Engineer: The target is the ribonuclease VapC from the Microgenomates group: MKTYLIDTDVFIDFFKKRNQAVQLIEHLSTLGDFFVSVITVAELRSGWTGKEGVIYLPKLYDIAQVIPVTKEIAESAGEYRQRYAQQGKRLPTIDLLIAATAILRSCSLVTRNIKHYPMPELDLYREIY

The starting design is a 63-residue minibinder: DDEFEEEYSDGTPEGRLLARLALLTIRYVAYRRKNGIKPGDEEPPPEREISRQIREVEAALRA

Co-folded model of the target and the binder:
């Protein structure tokens, strides 16, 4: 059974009435279960009004399990930062934490932002809109 | 759920259909998660009904 870590941009599109994101979420739900990082929860909430938050957060929690940033995830993200800094690449910390979450929890990462994720260990979902 | 559709919708006929589609998709995903439905499992009647409603709304959006 597949597990999917749904990134912030895809959930933004879903809640912004983007039909392609709604279709993607329906399709993926036939293939496996959804996870969402606590980081993504924070990013989504920052873009919602208080009323939107009250309405949308319960729906998000109905469809995805929230993953916290654990010590193991944080340590792994730090190791990736060091690895890519040695190659002259400065990846955003948020992206490193998302990648580490997906790798450690064996999730396929669903994001439109694939160029931010060069890790060969990361399973990126390829059929995105 | 009425609150979701009202907040999601822009009030246009197309916007109301999109809000309904998003809500039905949430119900579909939530039902599968709550009931532990795995890929390849036979769809229970409530899931089939949600799927049917999704396809109806999709057809209306194409019209």
């Amino acid at each position: 059974m597949k597990t999917y870590l749904i990134d912030t941009d895809v959930f933004i599109d879903f809640f912004k009435k983007r039909n392609q994101a709604v279709q993607l979420i329906e399709h993926l739900s036939t293939l496996g279960d959804f996870f969402v990082s606590v980081i993504t929860v924070a990013e989504l909430r920052s873009g919602w009004t208080g009323k939107e938050g009250v309405i949308y957060l319960p729906k998000l929690y109905d469809i995805a399990q929230v993953i916290p940033v654990t010590k193991e995830i944080a340590e792994s993200a730090g190791e990736y930062r060091q690895r890519y800094a040695q190659q002259g690449k400065r990846l955003p910390t948020i992206d490193l934490l998302i990648a580490a979450t997906a790798i450690l929890r064996s999730c396929s990462l669903v994001t439109r932002n694939i160029k931010h994720y060069p890790m060969p260990e990361l399973d990126l979902y390829r059929e995105i809109y | 759920d009425d609150e979701f559709e009202e907040e999601y919708s822009d009030g246009t006929p197309e916007g109301r259909l999109l809000a309904r589609l998003a809500l039905l998709t949430i119900r579909y995903v939530a039902y599968r998660r709550k009931n532990g439905i795995k890929p390849g499992d036979e769809e229970p009647p409530p899931e089939r009904e949600i799927s049917r409603q999704i396809r109806e709304v999709e057809a209306a959006l194409r019209a």

Where does it sit?

Analyst: On a mostly helical surface, where the target's Phe14, Phe15, Val22, Ile55, Tyr56 and Ile63 lie among charged residues such as Lys17, Glu26, Glu52 and Lys59. All structures and binding effects here come from computation, not measurement.

Engineer: Each design mutates the running best binder, initially this one. What does Glu7Leu + Val29Ile do?

Analyst: Predicted binding is greatly improved, making this the running best. Glu7, in a loop, forms a salt bridge with target Lys51 but sits near the like-charged Glu52. Leucine gives up both, still lies against the target's Ile55 and Tyr56, and adds a backbone hydrogen bond to Lys17. Ile29 keeps valine's partners. Relieved repulsion may help, though neither mutation is isolated.

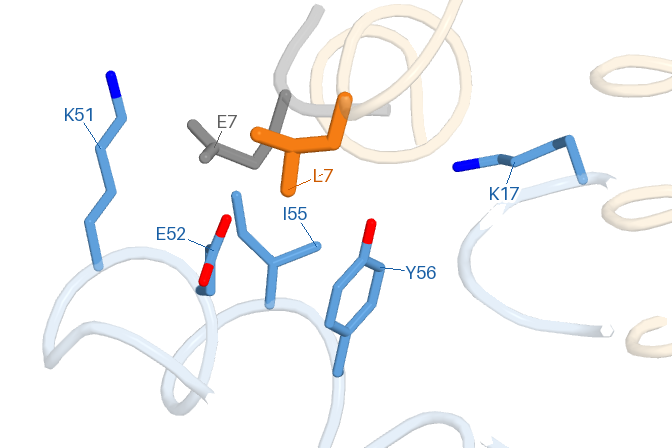
Glu7Leu near target Lys51, Glu52 and Ile55, with the old side chain gray, the new one orange and target residues blue. The close-ups each come from a single predicted structure, whose polar contacts are dashed; the text follows the consensus of the predictions, so the two can differ.

Engineer: And Ile54Phe, in the third helix?

Analyst: It is predicted to bind far worse. Both side chains touch target Glu26, but the binder's distant Phe4 loses its hold on target Phe15 and Lys17. Perhaps the bulky ring shifts the binder.

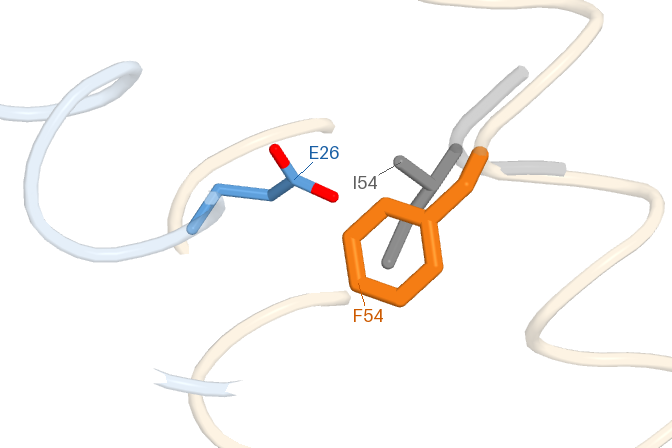
Ile54Phe beside target Glu26.

Engineer: What about Ala19Tyr + Ile26Leu, in the second helix?

Analyst: Expect a much weaker binder. Tyrosine loses alanine's contact with target Lys17, while Leu26 keeps the target's Phe14, Lys59 and Ile63. Extra bulk at 19 or altered branching at 26 could be responsible.

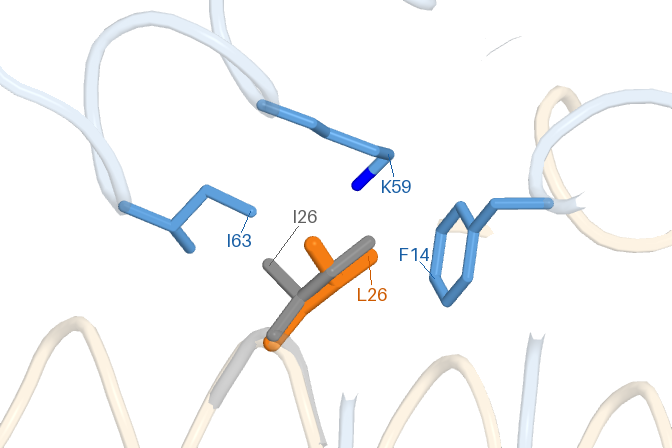
Ile26Leu with target Phe14, Lys59 and Ile63.

Engineer: Leu23Ala?

Analyst: Predicted binding is sharply reduced. Leu23 only grazes target Lys59, so losing that contact hardly explains it. Leucine may support the binder's own fold, since its Asp1 and Phe4 also lose contacts.

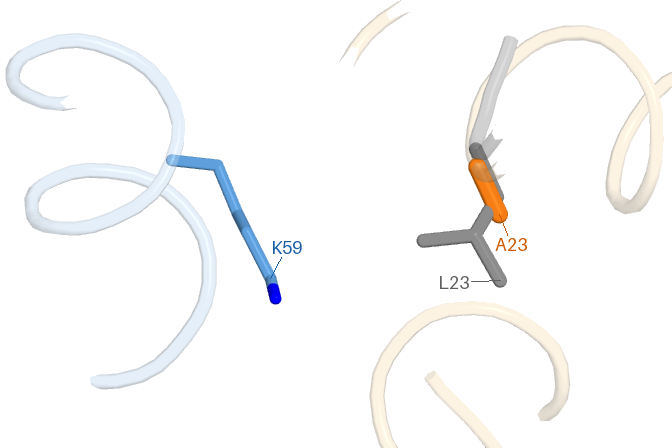
Leu23Ala near target Lys59.

Engineer: How does Asp1His + Tyr8Lys + Tyr28Ala + Arg33Lys fare?

Analyst: It is predicted to bind much more weakly. His1 loses the salt bridge to target Lys59, Lys8 the hydrogen bond to target Glu52, and Ala28 the contacts with target Ser29 and Thr30. Lys33 keeps arginine's hydrogen bonds but not its packing. The blame cannot be divided.

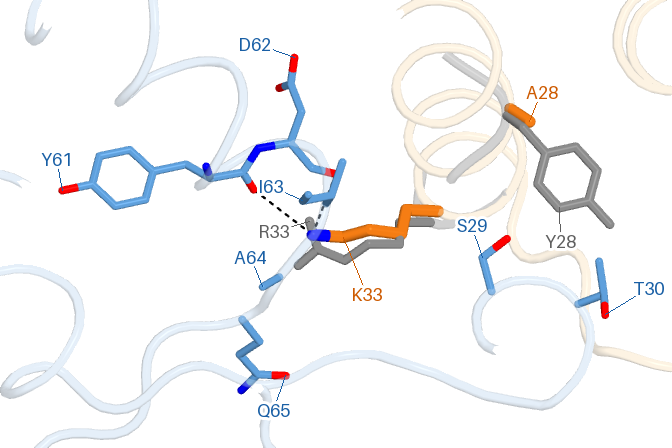
Arg33Lys and Tyr28Ala with target Ser29, Thr30, Tyr61 and Asp62.

Engineer: Phe4Asp + Tyr28Leu?

Analyst: These are expected to hurt badly. Phe4, in the first helix, nestles among the target's Phe15, Lys17, Ile55, Tyr56 and Lys59, whereas aspartate only brushes Lys59. A small charged group probably suits that greasy patch poorly, though Leu28 also loses tyrosine's contacts.

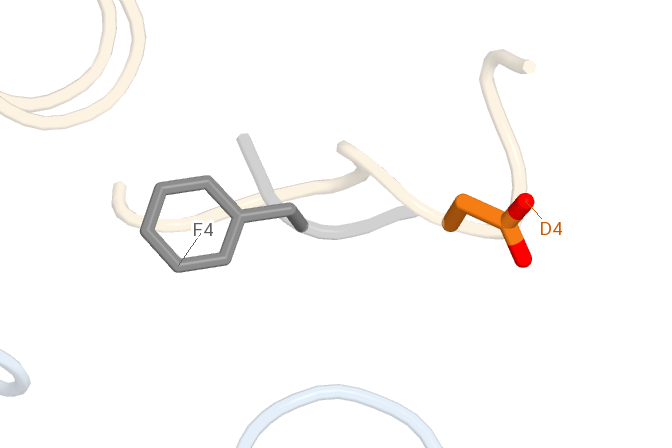
Phe4Asp, with the old binder laid onto the new pose and no target residue close enough to draw.

Engineer: What happens with Glu58Lys?

Analyst: It is predicted to bind more tightly and becomes the running best. This third-helix glutamate sits near the target's equally negative Glu26. Lysine rests against Glu26 and forms a salt bridge, apparently turning repulsion into attraction.

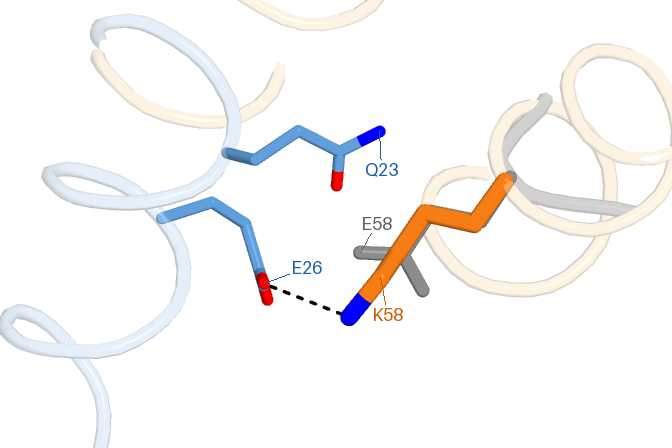
Glu58Lys with target Gln23 and Glu26.

Engineer: And Leu7Glu + Thr25Ile?

Analyst: Predicted binding is reduced. Glu7 restores the like charge beside target Glu52 and loses leucine's packing against Ile55 and Tyr56. The binder's Ile25 adds contacts with target Phe14 and Val22, but any benefit seems outweighed.

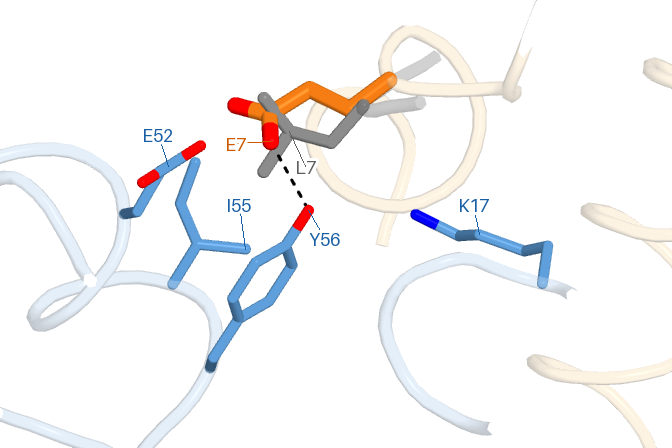
Leu7Glu with target Lys17, Glu52, Ile55 and Tyr56.

Engineer: Tyr28Thr + Arg33Ser?

Analyst: This design is expected to be a weaker binder. Tyr28 leans on target Ser29 and Thr30, and Arg33 hydrogen-bonds to the backbone of target Tyr61 and Asp62. Neither replacement holds a steady contact, probably because both are too short.

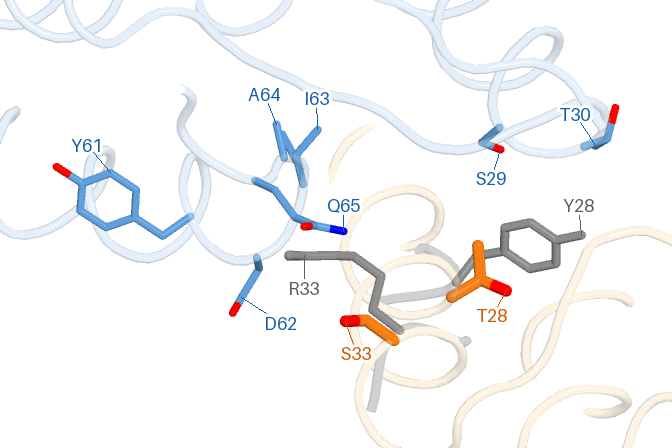
Arg33Ser and Tyr28Thr with target Ser29, Thr30, Tyr61 and Asp62.

Engineer: What about Ile26Arg + Lys38Arg?

Analyst: It is predicted to bind far worse, and cannot be placed reliably on the target. Ile26 sits among target Phe14, Lys59 and Ile63, a poor setting for positive charge. That makes it a likelier cause than the conservative loop change at 38.

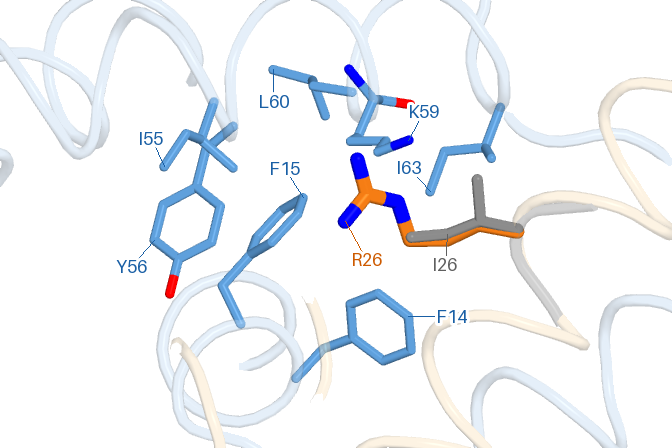
Ile26Arg laid onto the earlier pose, near target Phe14, Lys59 and Ile63.

Engineer: Leu7Ile + Ala22Val?

Analyst: Predicted binding falls steeply. Isoleucine loses leucine's hydrogen bond to target Lys17 and only skims Lys51 and Ile55. Val22 adds target Lys17 to alanine's contacts, but the binder's Phe4 loses it. Either branched side chain may fit awkwardly.

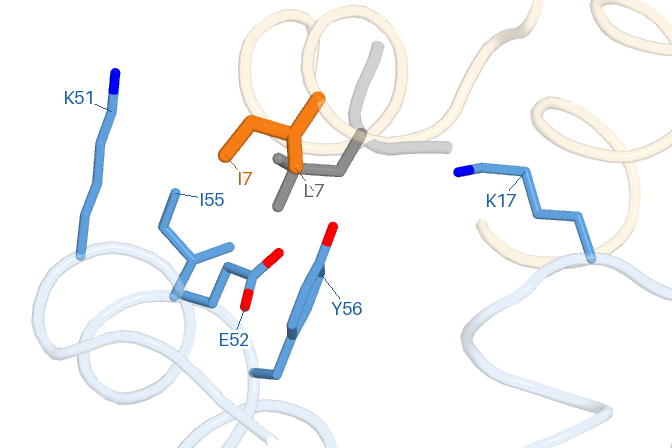
Leu7Ile with target Lys17, Lys51, Glu52, Ile55 and Tyr56.

Engineer: And Leu21Ala + Leu23Ile?

Analyst: The pair is expected to hurt greatly. Alanine scarcely reaches target Val22, which Leu21 covers, although Ile23 meets target Lys59 more firmly. Lost hydrophobic contact or disturbed packing within the binder could explain it.

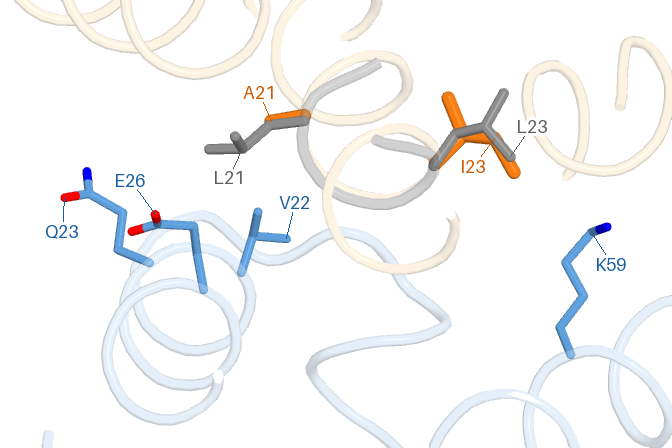
Leu21Ala and Leu23Ile with target Val22, Gln23, Glu26 and Lys59.

Engineer: How about Glu5Leu + Glu6Arg + Leu18Ile + Glu47Leu?

Analyst: This is expected to be a stronger binder, so all four carry forward. Leu18 touches only target Asn19, while isoleucine also reaches Lys17 and Val22. Leu5 grazes target Lys17, and positions 6 and 47 make no steady contact. The binder's Arg32 gains a salt bridge to target Asp33. Broader packing may help, but no single mutation can take the credit.

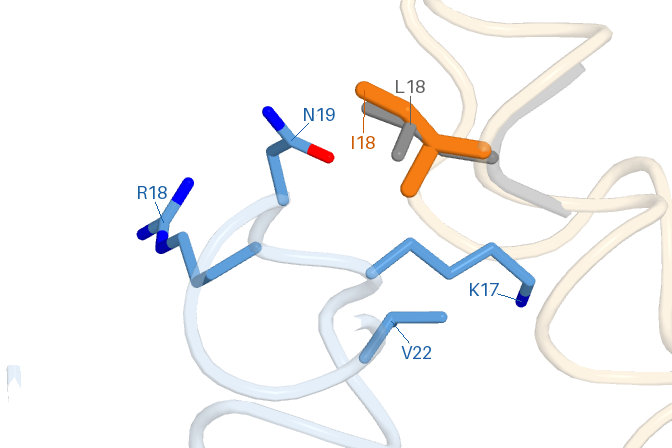
Leu18Ile with target Lys17, Arg18, Asn19 and Val22.

Engineer: Ala19Val + Leu21Glu + Ala22Lys + Arg32Lys?

Analyst: It is predicted to bind much more weakly, with no dependable placement. The mutations at 21 and 22 put charges where nonpolar side chains meet target Val22 and Phe14. That is a plausible cause, though the other two may contribute.

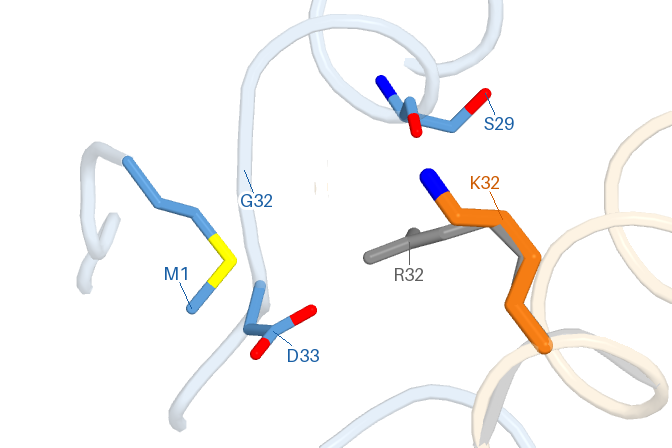
Arg32Lys laid onto the earlier pose, near target Ser29, Gly32 and Asp33.

Engineer: Ile29Leu?

Analyst: Predicted binding is essentially unchanged, so Ile29 stays. Both isomers touch the target's Ser29, Phe34 and Ile63, suggesting this spot tolerates either shape.

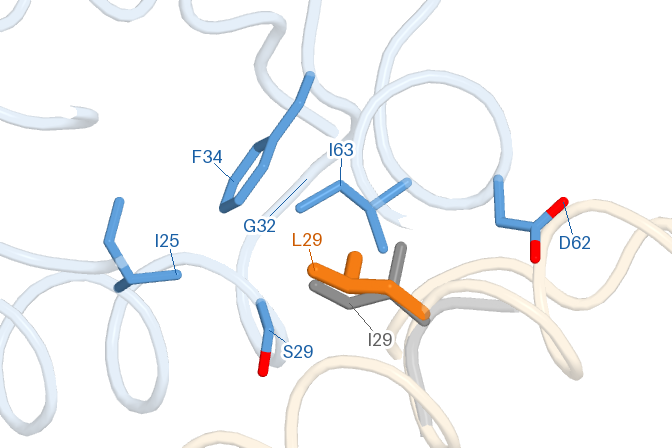
Ile29Leu with target Ser29, Phe34 and Ile63.

Engineer: Glu3Ile?

Analyst: Predicted binding is about the same, and Glu3 stays. Either side chain lies against target Ile55, so a more hydrophobic residue seems to add little at this first-helix position.

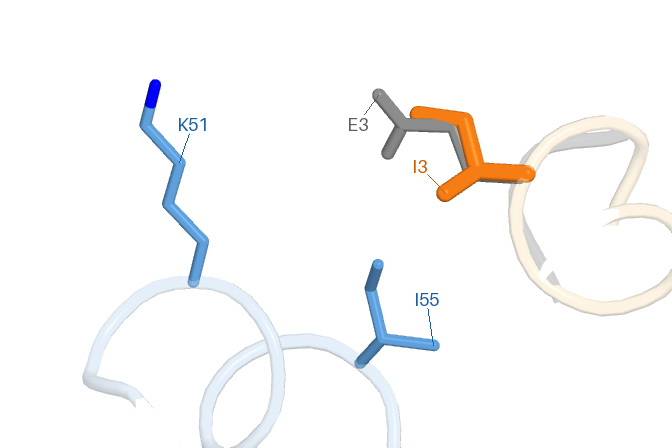
Glu3Ile with target Lys51 and Ile55.

Engineer: And Ala22Met?

Analyst: It is predicted to bind worse. Methionine keeps target Phe14 and Val22 and adds Lys17, but the binder's Asp1, Glu3 and Phe4 each lose a contact. Every larger residue tried here appears in a poorer design, suggesting limited room.

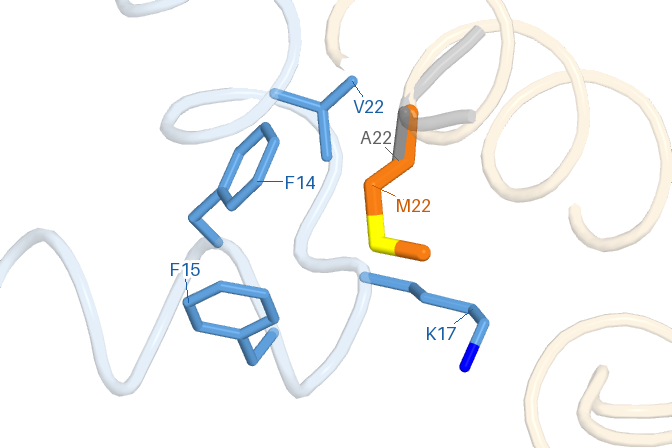
Ala22Met with target Phe14, Phe15, Lys17 and Val22.

Engineer: Which design is best overall?

Analyst: The one carrying Glu5Leu + Glu6Arg + Glu7Leu + Leu18Ile + Val29Ile + Glu47Leu + Glu58Lys. It is predicted to bind far better than the start, with a confidently modelled interface.

Its sequence is: DDEFLRLYSDGTPEGRLIARLALLTIRYIAYRRKNGIKPGDEEPPPLREISRQIREVKAALRA

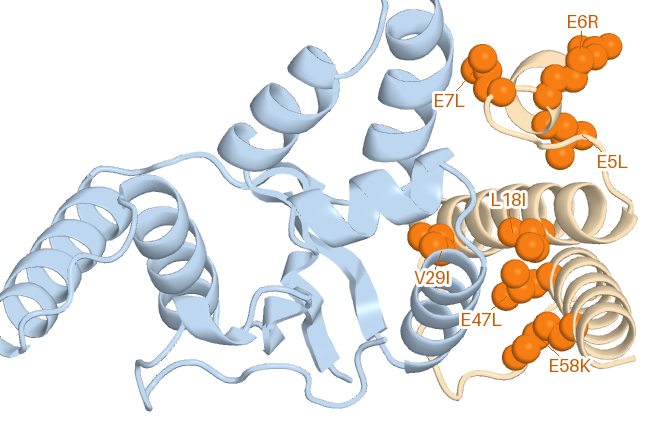
The final complex, with the target pale blue, the binder pale orange and side chains that differ from the start as orange spheres.

Engineer: So what does this target want from a binder?

Analyst: The predictions favor hydrophobic side chains of the right size: Phe4 and Leu7 against the target's Ile55 and Tyr56, Ile18, Leu21 and a small Ala22 around its Val22, and Ile26 with isoleucine or leucine at 29 against its Ile63. They also favor Lys58 opposite target Glu26, and keeping the binder's Leu23, Ile54, Tyr28 and Arg33.

They disfavor acidic residues beside the target's Glu26 or Glu52, charges on the hydrophobic patches, and extra bulk at binder positions 22 and 54. The evidence is cleanest at binder positions 22, 23, 54 and 58, where single mutations shift predicted binding; most other preferences are inferred from combinations.